Fitting a nanobody to a bacterial hydrolase

The surface this nanobody covers is a stretch of beta strand and the face of a neighbouring helix on an alpha/beta hydrolase family protein from Corynebacterium oculi. It offers exposed backbone, a small hydrophobic patch and several acidic side chains. All structures and binding outcomes here are predictions, with no experiment behind them.

The target: MKALGQDVIAQVEALGGSVHLIGHDYGAQMGYEALNVSPHSFKTATFLAVCHPNIIAQNMKRHPLDAWKLRHVFYFSAGTLAEKRVPANNFAYIDTLWKRWSPQLELPEGYLDRVKAMYRDSWPSPVAQYRNMDLTPLTGKFTVPTLQILGAHDGTTSEHTAEGNADLFAGEYSEVTLDNGAHFTHLDAPDEVADLIVNWLRR

The starting nanobody: EVQLVESGGGLVQAGGSLGLSCSASGLDLKKSSTGWYRQAPGKQREFVARIYQIDLPNYADTVKGRFTISRDNAKNTVYLQMNSLKPEDTAVYYCSSYPPGKPTYWGQGTLVTVSS

This is the structural model for those sequences.
Amino acid sequence: MKALGQDVIAQVEALGGSVHLIGHDYGAQMGYEALNVSPHSFKTATFLAVCHPNIIAQNMKRHPLDAWKLRHVFYFSAGTLAEKRVPANNFAYIDTLWKRWSPQLELPEGYLDRVKAMYRDSWPSPVAQYRNMDLTPLTGKFTVPTLQILGAHDGTTSEHTAEGNADLFAGEYSEVTLDNGAHFTHLDAPDEVADLIVNWLRR
Amino acid sequence: EVQLVESGGGLVQAGGSLGLSCSASGLDLKKSSTGWYRQAPGKQREFVARIYQIDLPNYADTVKGRFTISRDNAKNTVYLQMNSLKPEDTAVYYCSSYPPGKPTYWGQGTLVTVSS
Repeated sequence: MKALGQDVIAQVEALGGSVHLIGHDYGAQMGYEALNVSPHSFKTATFLAVCHPNIIAQNMKRHPLDAWKLRHVFYFSAGTLAEKRVPANNFAYIDTLWKRWSPQLELPEGYLDRVKAMYRDSWPSPVAQYRNMDLTPLTGKFTVPTLQILGAHDGTTSEHTAEGNADLFAGEYSEVTLDNGAHFTHLDAPDEVADLIVNWLRR
Repeated sequence: EVQLVESGGGLVQAGGSLGLSCSASGLDLKKSSTGWYRQAPGKQREFVARIYQIDLPNYADTVKGRFTISRDNAKNTVYLQMNSLKPEDTAVYYCSSYPPGKPTYWGQGTLVTVSS
């Protein structure tokens, strides 16, 4: 995770200054790392579906249901077993995960075939990255204005998963729950997510 | 215990106006995405309007420009002002609230009837 956060920071520097950051899922975790290491690189942040990794880990320890809903993280983190088994039956496990995580999501014909093709081209990186999730320790609270968007129907979260995330912020922080969204918030509710982000940027 | 209580439903002529309210107890509506769904006879429940914690409203296309959602934080109440009502707006209107990391809460509903 640390190296990916540095890559984000390097891209901001290459763009010549500070930016608005948007991250979804693993990209939200990369974004939180980058925000911790180089807060001045960012004007605002928006994180979709996934709150801070420390809060997720804390609430998994407190609430067994949270750990069960995130069982794929343990599976992907445990040695190389997932690297061998996930490709089976043309990545059929990906269909299962996407249905579990966004149960109301309707996708165009062939959409998941493209996702699976990307996984084949980059395999095993999509699961191997779960074995290197180390973060730079937090030494203070976040000051960058941050919007956290959560899906009400997200199969990876419970009522406890994001508890305490607001306490990480000294700066402006808002949490929003999408009543028509789940894990793939930007696919479940694309117009609503776009409106929220644009409104956040304009505040 | 969380409770959402709708009020303001009734009979109104087409082209008329009606205001609904949703009062909450045990839940701070400023910290929740709150809105309205409706269910007409023989139809599935459909989205009408919502207001996010950041005071951003969002509307179904079928009501955009005619309905206005708002929140009064001092009264812990969300309102739906319905103008230019049509017979197609006839339904039971439900308040719903989606607090972060909490179950979805629903009111019992209030009937709106729009006569021609």

Numbering is sequential along each chain, with no antibody scheme. Initially, the binder's CDR2 loop covers the target's Val176 and Leu196, its Arg50 forms salt bridges with Asp179 and Glu192, and CDR3 reaches Glu159 and Glu163. In each round, a script substitutes binder residues in the running best.

Should the binder carry Ser33Asn, Pro99Leu and Pro103Gln, its predicted affinity will fall. Ser33, in CDR1, hydrogen-bonds to the backbone of the target's Thr177, while CDR3's Pro99 grazes that residue and Pro103 rests against Glu159. Losing two prolines may loosen the loop, but the variant has no reliable placement to check this against.

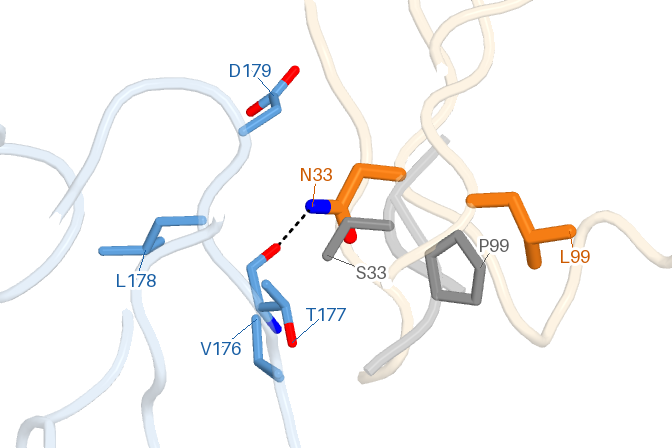
Ser33Asn and Pro99Leu near target residues Val176 to Asp179, with old side chains gray, new ones orange and the target blue. Here and below, any dashes link polar atoms that lie close in one sampled model; the text counts only contacts that most of the models share.

When you put Leu56Asn and Lys102Tyr into the binder, predicted affinity drops sharply. Leu56, in CDR2, lies against the target helix at Asp195, Leu196 and Asn199, and Lys102, in CDR3, pairs with Glu163. The variant gives up both a hydrophobic side chain and a charge, and either could explain its failure to settle.

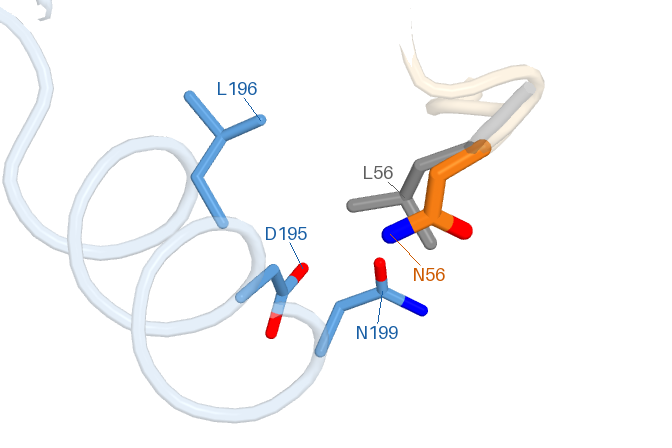
Leu56Asn, laid onto the earlier pose, beside target Asp195, Leu196 and Asn199.

With Tyr52Trp, predicted binding goes up. This CDR2 position keeps its contacts with the target's Val176, Leu178 and Leu196 and now also reaches Glu192. The larger ring probably covers more of the patch between strand and helix. This becomes the running best.

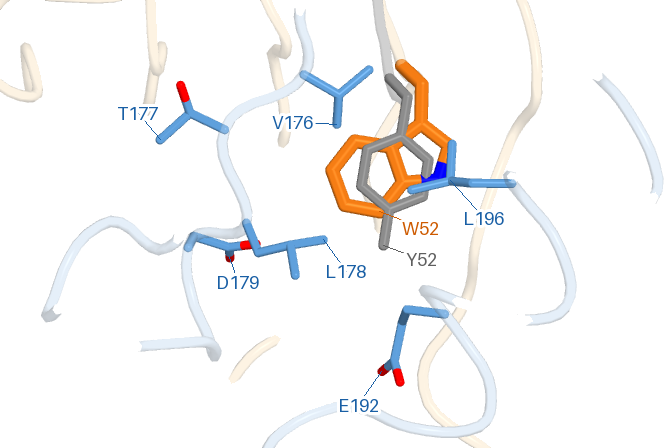
Tyr52Trp among target Val176, Leu178, Glu192 and Leu196.

Swap in Ile54Phe and the design ends up a much weaker predicted binder. Ile54, also in CDR2, touches the target's Leu196 and Asn199. The variant's position is uncertain, so perhaps the ring is hard to accommodate with the rest of the interface as it stands.

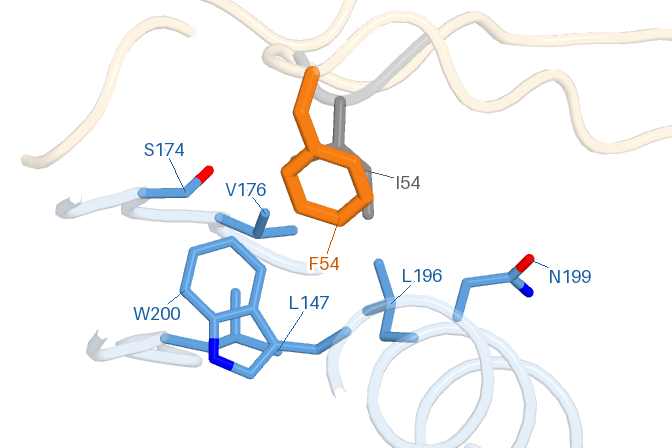
Ile54Phe near target Ser174, Leu196, Asn199 and Trp200.

After Leu56Tyr and Pro103Lys, predicted affinity is far lower. The substitutions alter Leu56's contact with the target helix and Pro103's with Glu159. No dependable complex emerges, and this round alone cannot apportion the loss.

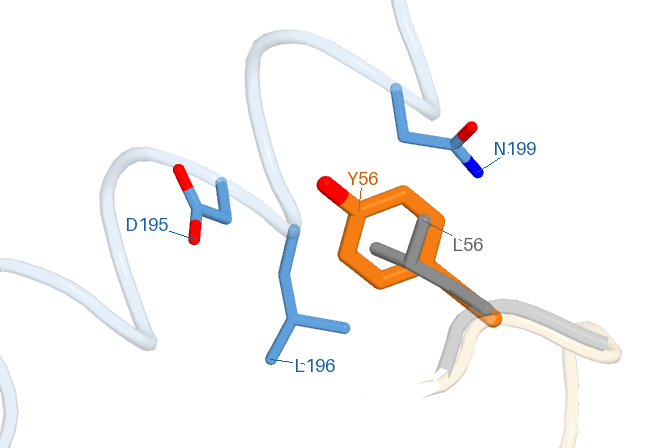
Leu56Tyr beside target Asp195, Leu196 and Asn199.

Carrying Leu56Tyr alone, the binder is predicted to bind worse than the running best. Again it lacks a clear placement, suggesting that leucine suits the helix better in this setting. The loss is milder than before, so Pro103Lys probably added to it.

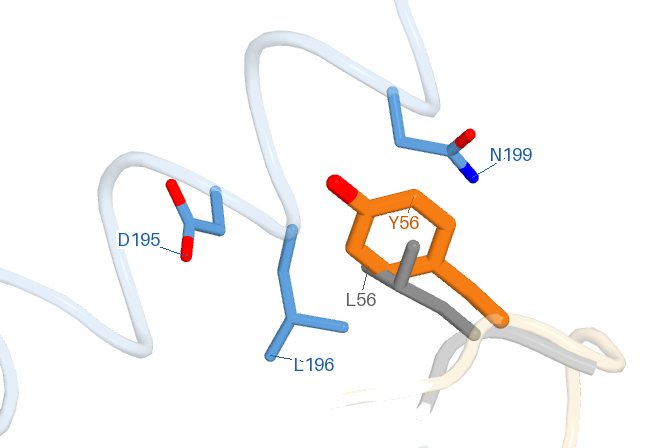
Leu56Tyr as a single substitution, with target Asp195, Leu196 and Asn199.

Should the binder carry Gln53Asp, its predicted affinity will fall steeply. Gln53, in CDR2, hydrogen-bonds to the backbone of the target's Glu175 and touches Val176. Aspartate is shorter, has no side-chain hydrogen to donate and brings negative charge to an acidic surface, all plausible reasons why the variant finds no firm seat.

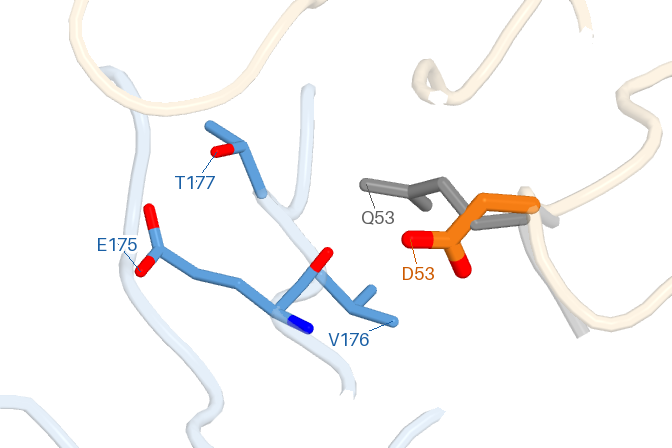
Gln53Asp, laid onto the earlier pose, near target Glu175, Val176 and Thr177.

When you put Ile54Phe and Leu56Tyr in together, predicted affinity falls a long way. Both original side chains lean on the target's Leu196 and Asn199. The two rings do not compensate for each other here, and the binding arrangement stays unresolved.

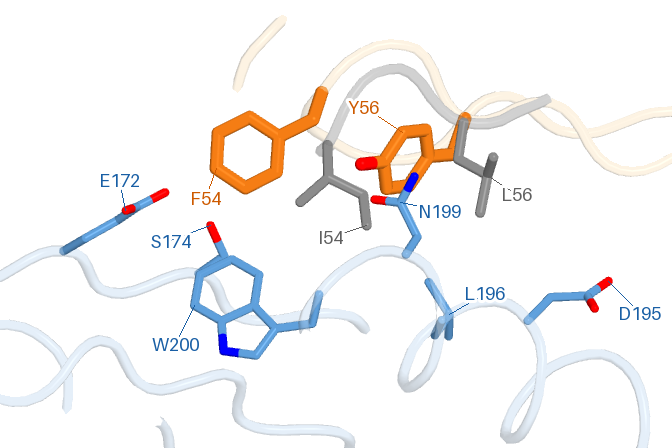
Ile54Phe and Leu56Tyr, laid onto the earlier pose, near target Ser174, Leu196, Asn199 and Trp200.

With Ser33Asn, Ile54Phe and Leu56Tyr, predicted binding goes far down. In the running best, Ser33 only brushes the target's Val176 and Thr177. Asparagine could reach farther, but adding it to the two rings still yields no trustworthy complex.

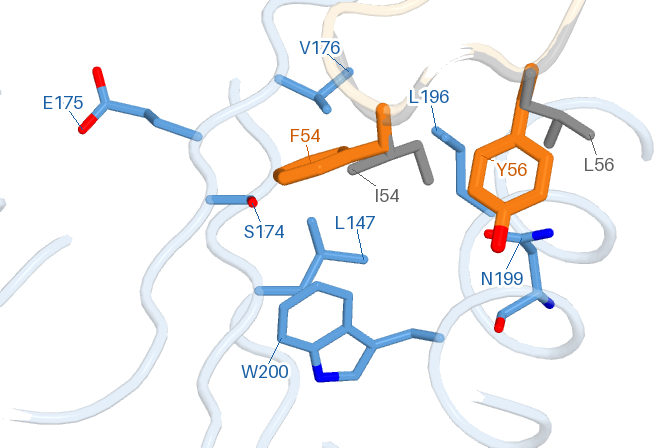
Ile54Phe and Leu56Tyr from the triple substitution, laid onto the earlier pose, near target Val176, Leu196, Asn199 and Trp200.

Swap in Pro99Arg and Pro100Asn and the design ends up much weaker in the prediction. Pro99 skims the target's Thr177, and Pro100 sits against Glu175. Consecutive prolines restrict a backbone, so the variant's uncertain placement may reflect a floppier CDR3.

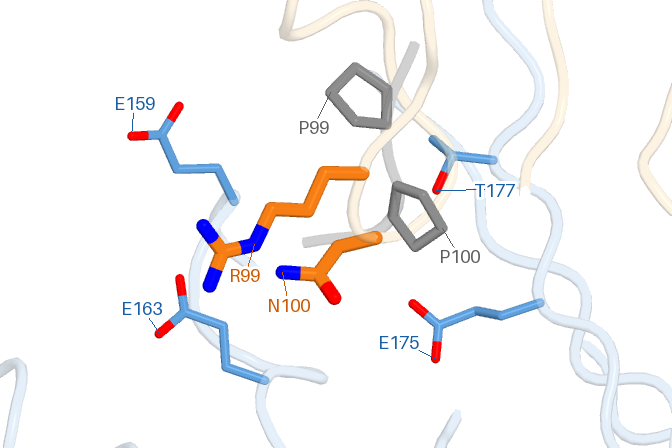
Pro99Arg and Pro100Asn near target Glu159, Glu163, Glu175 and Thr177.

After Ile54Val, Asn58Arg and Lys102His, predicted affinity is much lower. Valine trims a side chain touching the target's Leu196 and Asn199. Asn58, in CDR2, lies at the fringe of Glu192 and Asp195, and Lys102 now makes a backbone hydrogen bond with Glu159. Without a credible complex, the contacts cannot single out a cause.

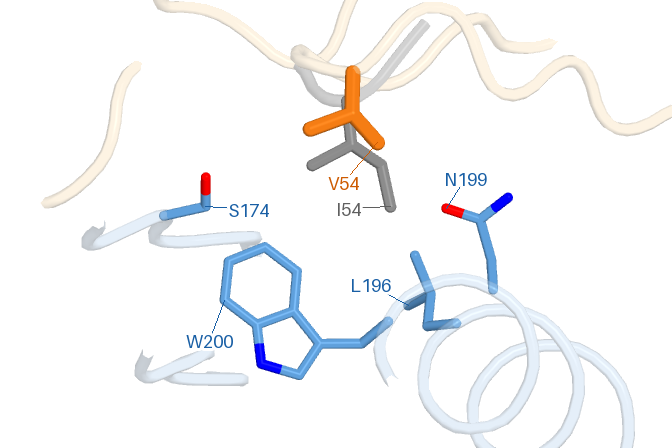
Ile54Val, laid onto the earlier pose, near target Ser174, Leu196, Asn199 and Trp200.

Carrying Ser33Asn, Ile54Phe and Tyr98Arg, the binder is predicted to bind better than the running best. Asn33 hydrogen-bonds to the backbone of the target's Glu175, as does the binder's Gly101. Phe54 adds Ser174 and Trp200 to the contacts isoleucine had. In CDR3, Arg98 keeps tyrosine's contact with Thr177 but loses Asp179.

Meanwhile, the binder's Trp52 leaves Leu178 and Glu192, and Gln53 trades Val176 for Ser174, suggesting a shift along the strand that could make room for phenylalanine. Arginine may suit the acidic surroundings, though it shows no salt bridge and its effect is not isolated. All three substitutions carry forward.

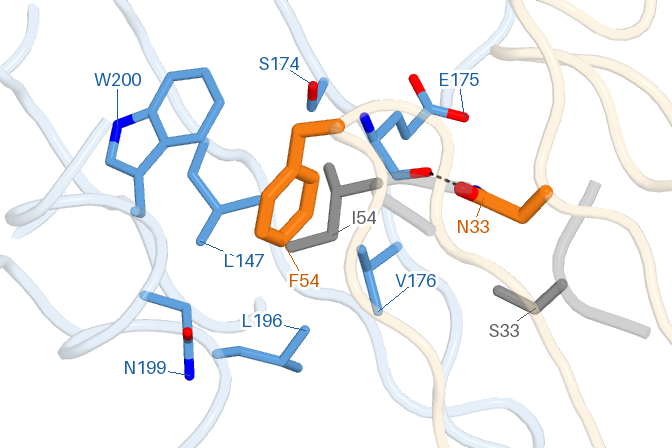
Ser33Asn and Ile54Phe near target Ser174, Glu175, Leu196, Asn199 and Trp200.

Should the binder carry Trp52Tyr and Leu56Tyr, its predicted affinity will rise greatly. The restored Tyr52 touches the target's Val176 and Leu196, as tryptophan did, and Tyr56 keeps leucine's contacts with Leu196 and Asn199. The binder's Pro100 gains Tyr173, while Gln53 loses Ser174 and Phe54 loses Leu196.

These small changes do not explain so large a gain. Every earlier Tyr56 variant also had Trp52, so a smaller ring at 52 may help accommodate a larger one at 56. Both substitutions join the running best.

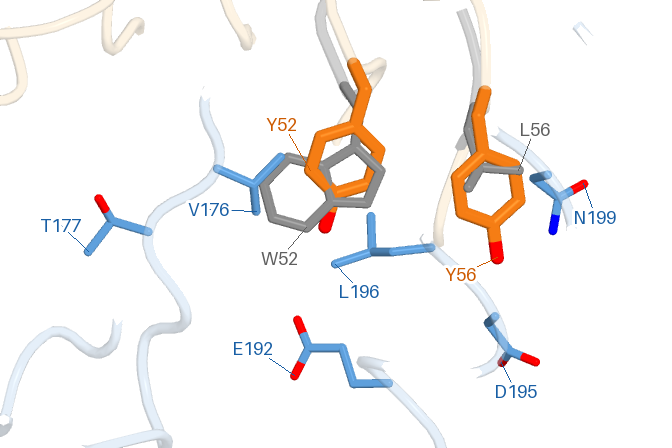
Trp52Tyr and Leu56Tyr near target Val176, Leu196 and Asn199.

When you put Tyr56Leu and Arg98Tyr into the binder, predicted affinity falls heavily. These reversions replace Tyr56 against the target's Leu196 and Asn199 and Arg98 against Thr177, and the complex becomes ill-defined. At least one of the two seems important alongside Asn33 and Phe54.

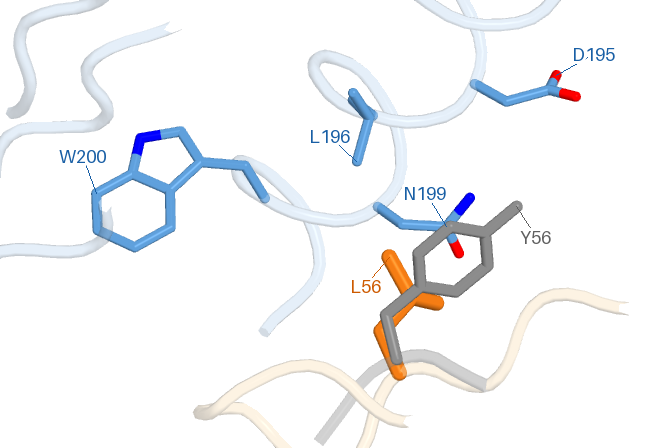
Tyr56Leu, laid onto the earlier pose, near target Asp195, Leu196, Asn199 and Trp200.

With Pro103Lys, predicted binding stays about the same. Neither residue makes a lasting target contact here, which may be why lysine is now tolerated. The binder's Pro100 loses its contact with Tyr173, and the running best keeps its proline.

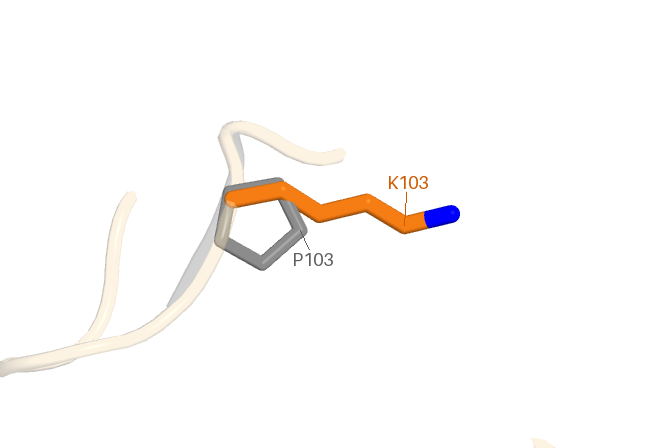
Pro103Lys, with no target residue close enough to draw.

The best design overall comes from round 13 and carries Ser33Asn, Ile54Phe, Leu56Tyr and Tyr98Arg. Its interface is confidently modelled, and it is predicted to bind far better than the start.

Its sequence: EVQLVESGGGLVQAGGSLGLSCSASGLDLKKSNTGWYRQAPGKQREFVARIYQFDYPNYADTVKGRFTISRDNAKNTVYLQMNSLKPEDTAVYYCSSRPPGKPTYWGQGTLVTVSS

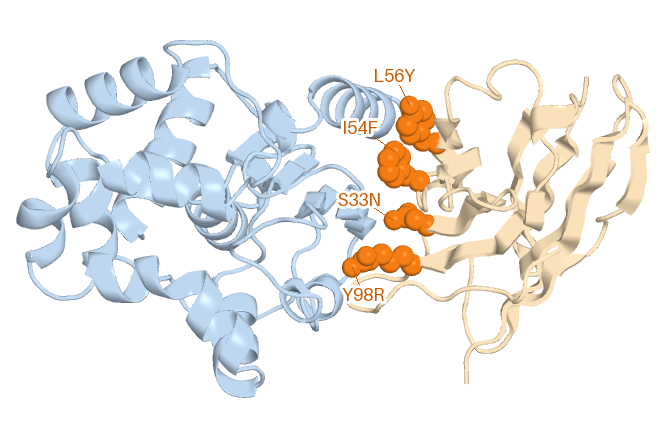
The final complex, with the target pale blue, the binder pale orange and side chains that differ from the start as orange spheres.

For this target, the predictions favor aromatic side chains across the strand and helix: the binder's Tyr52 on Val176 and Leu196, Phe54 on Ser174, Asn199 and Trp200, and Tyr56 on Leu196 and Asn199. They also favor hydrogen-bond partners for the target's exposed backbone, with the binder's Asn33 and Gly101 meeting Glu175 and its Gln53 meeting Tyr173. Arg98 lies against the target's Thr177, and Pro100 against Tyr173 and Glu175. The binder's Tyr37 and Arg50, never varied, hold Asp179 through a hydrogen bond and a salt bridge.

The predictions argue against aspartate at binder position 53 and, less clearly because several substitutions came together, against smaller residues at 54 and 56 or replacing the prolines at 99 and 100. Above all, they favor judging side chains in combination: Phe54 and Tyr56 each lower predicted affinity when introduced alone, yet both belong to the best design.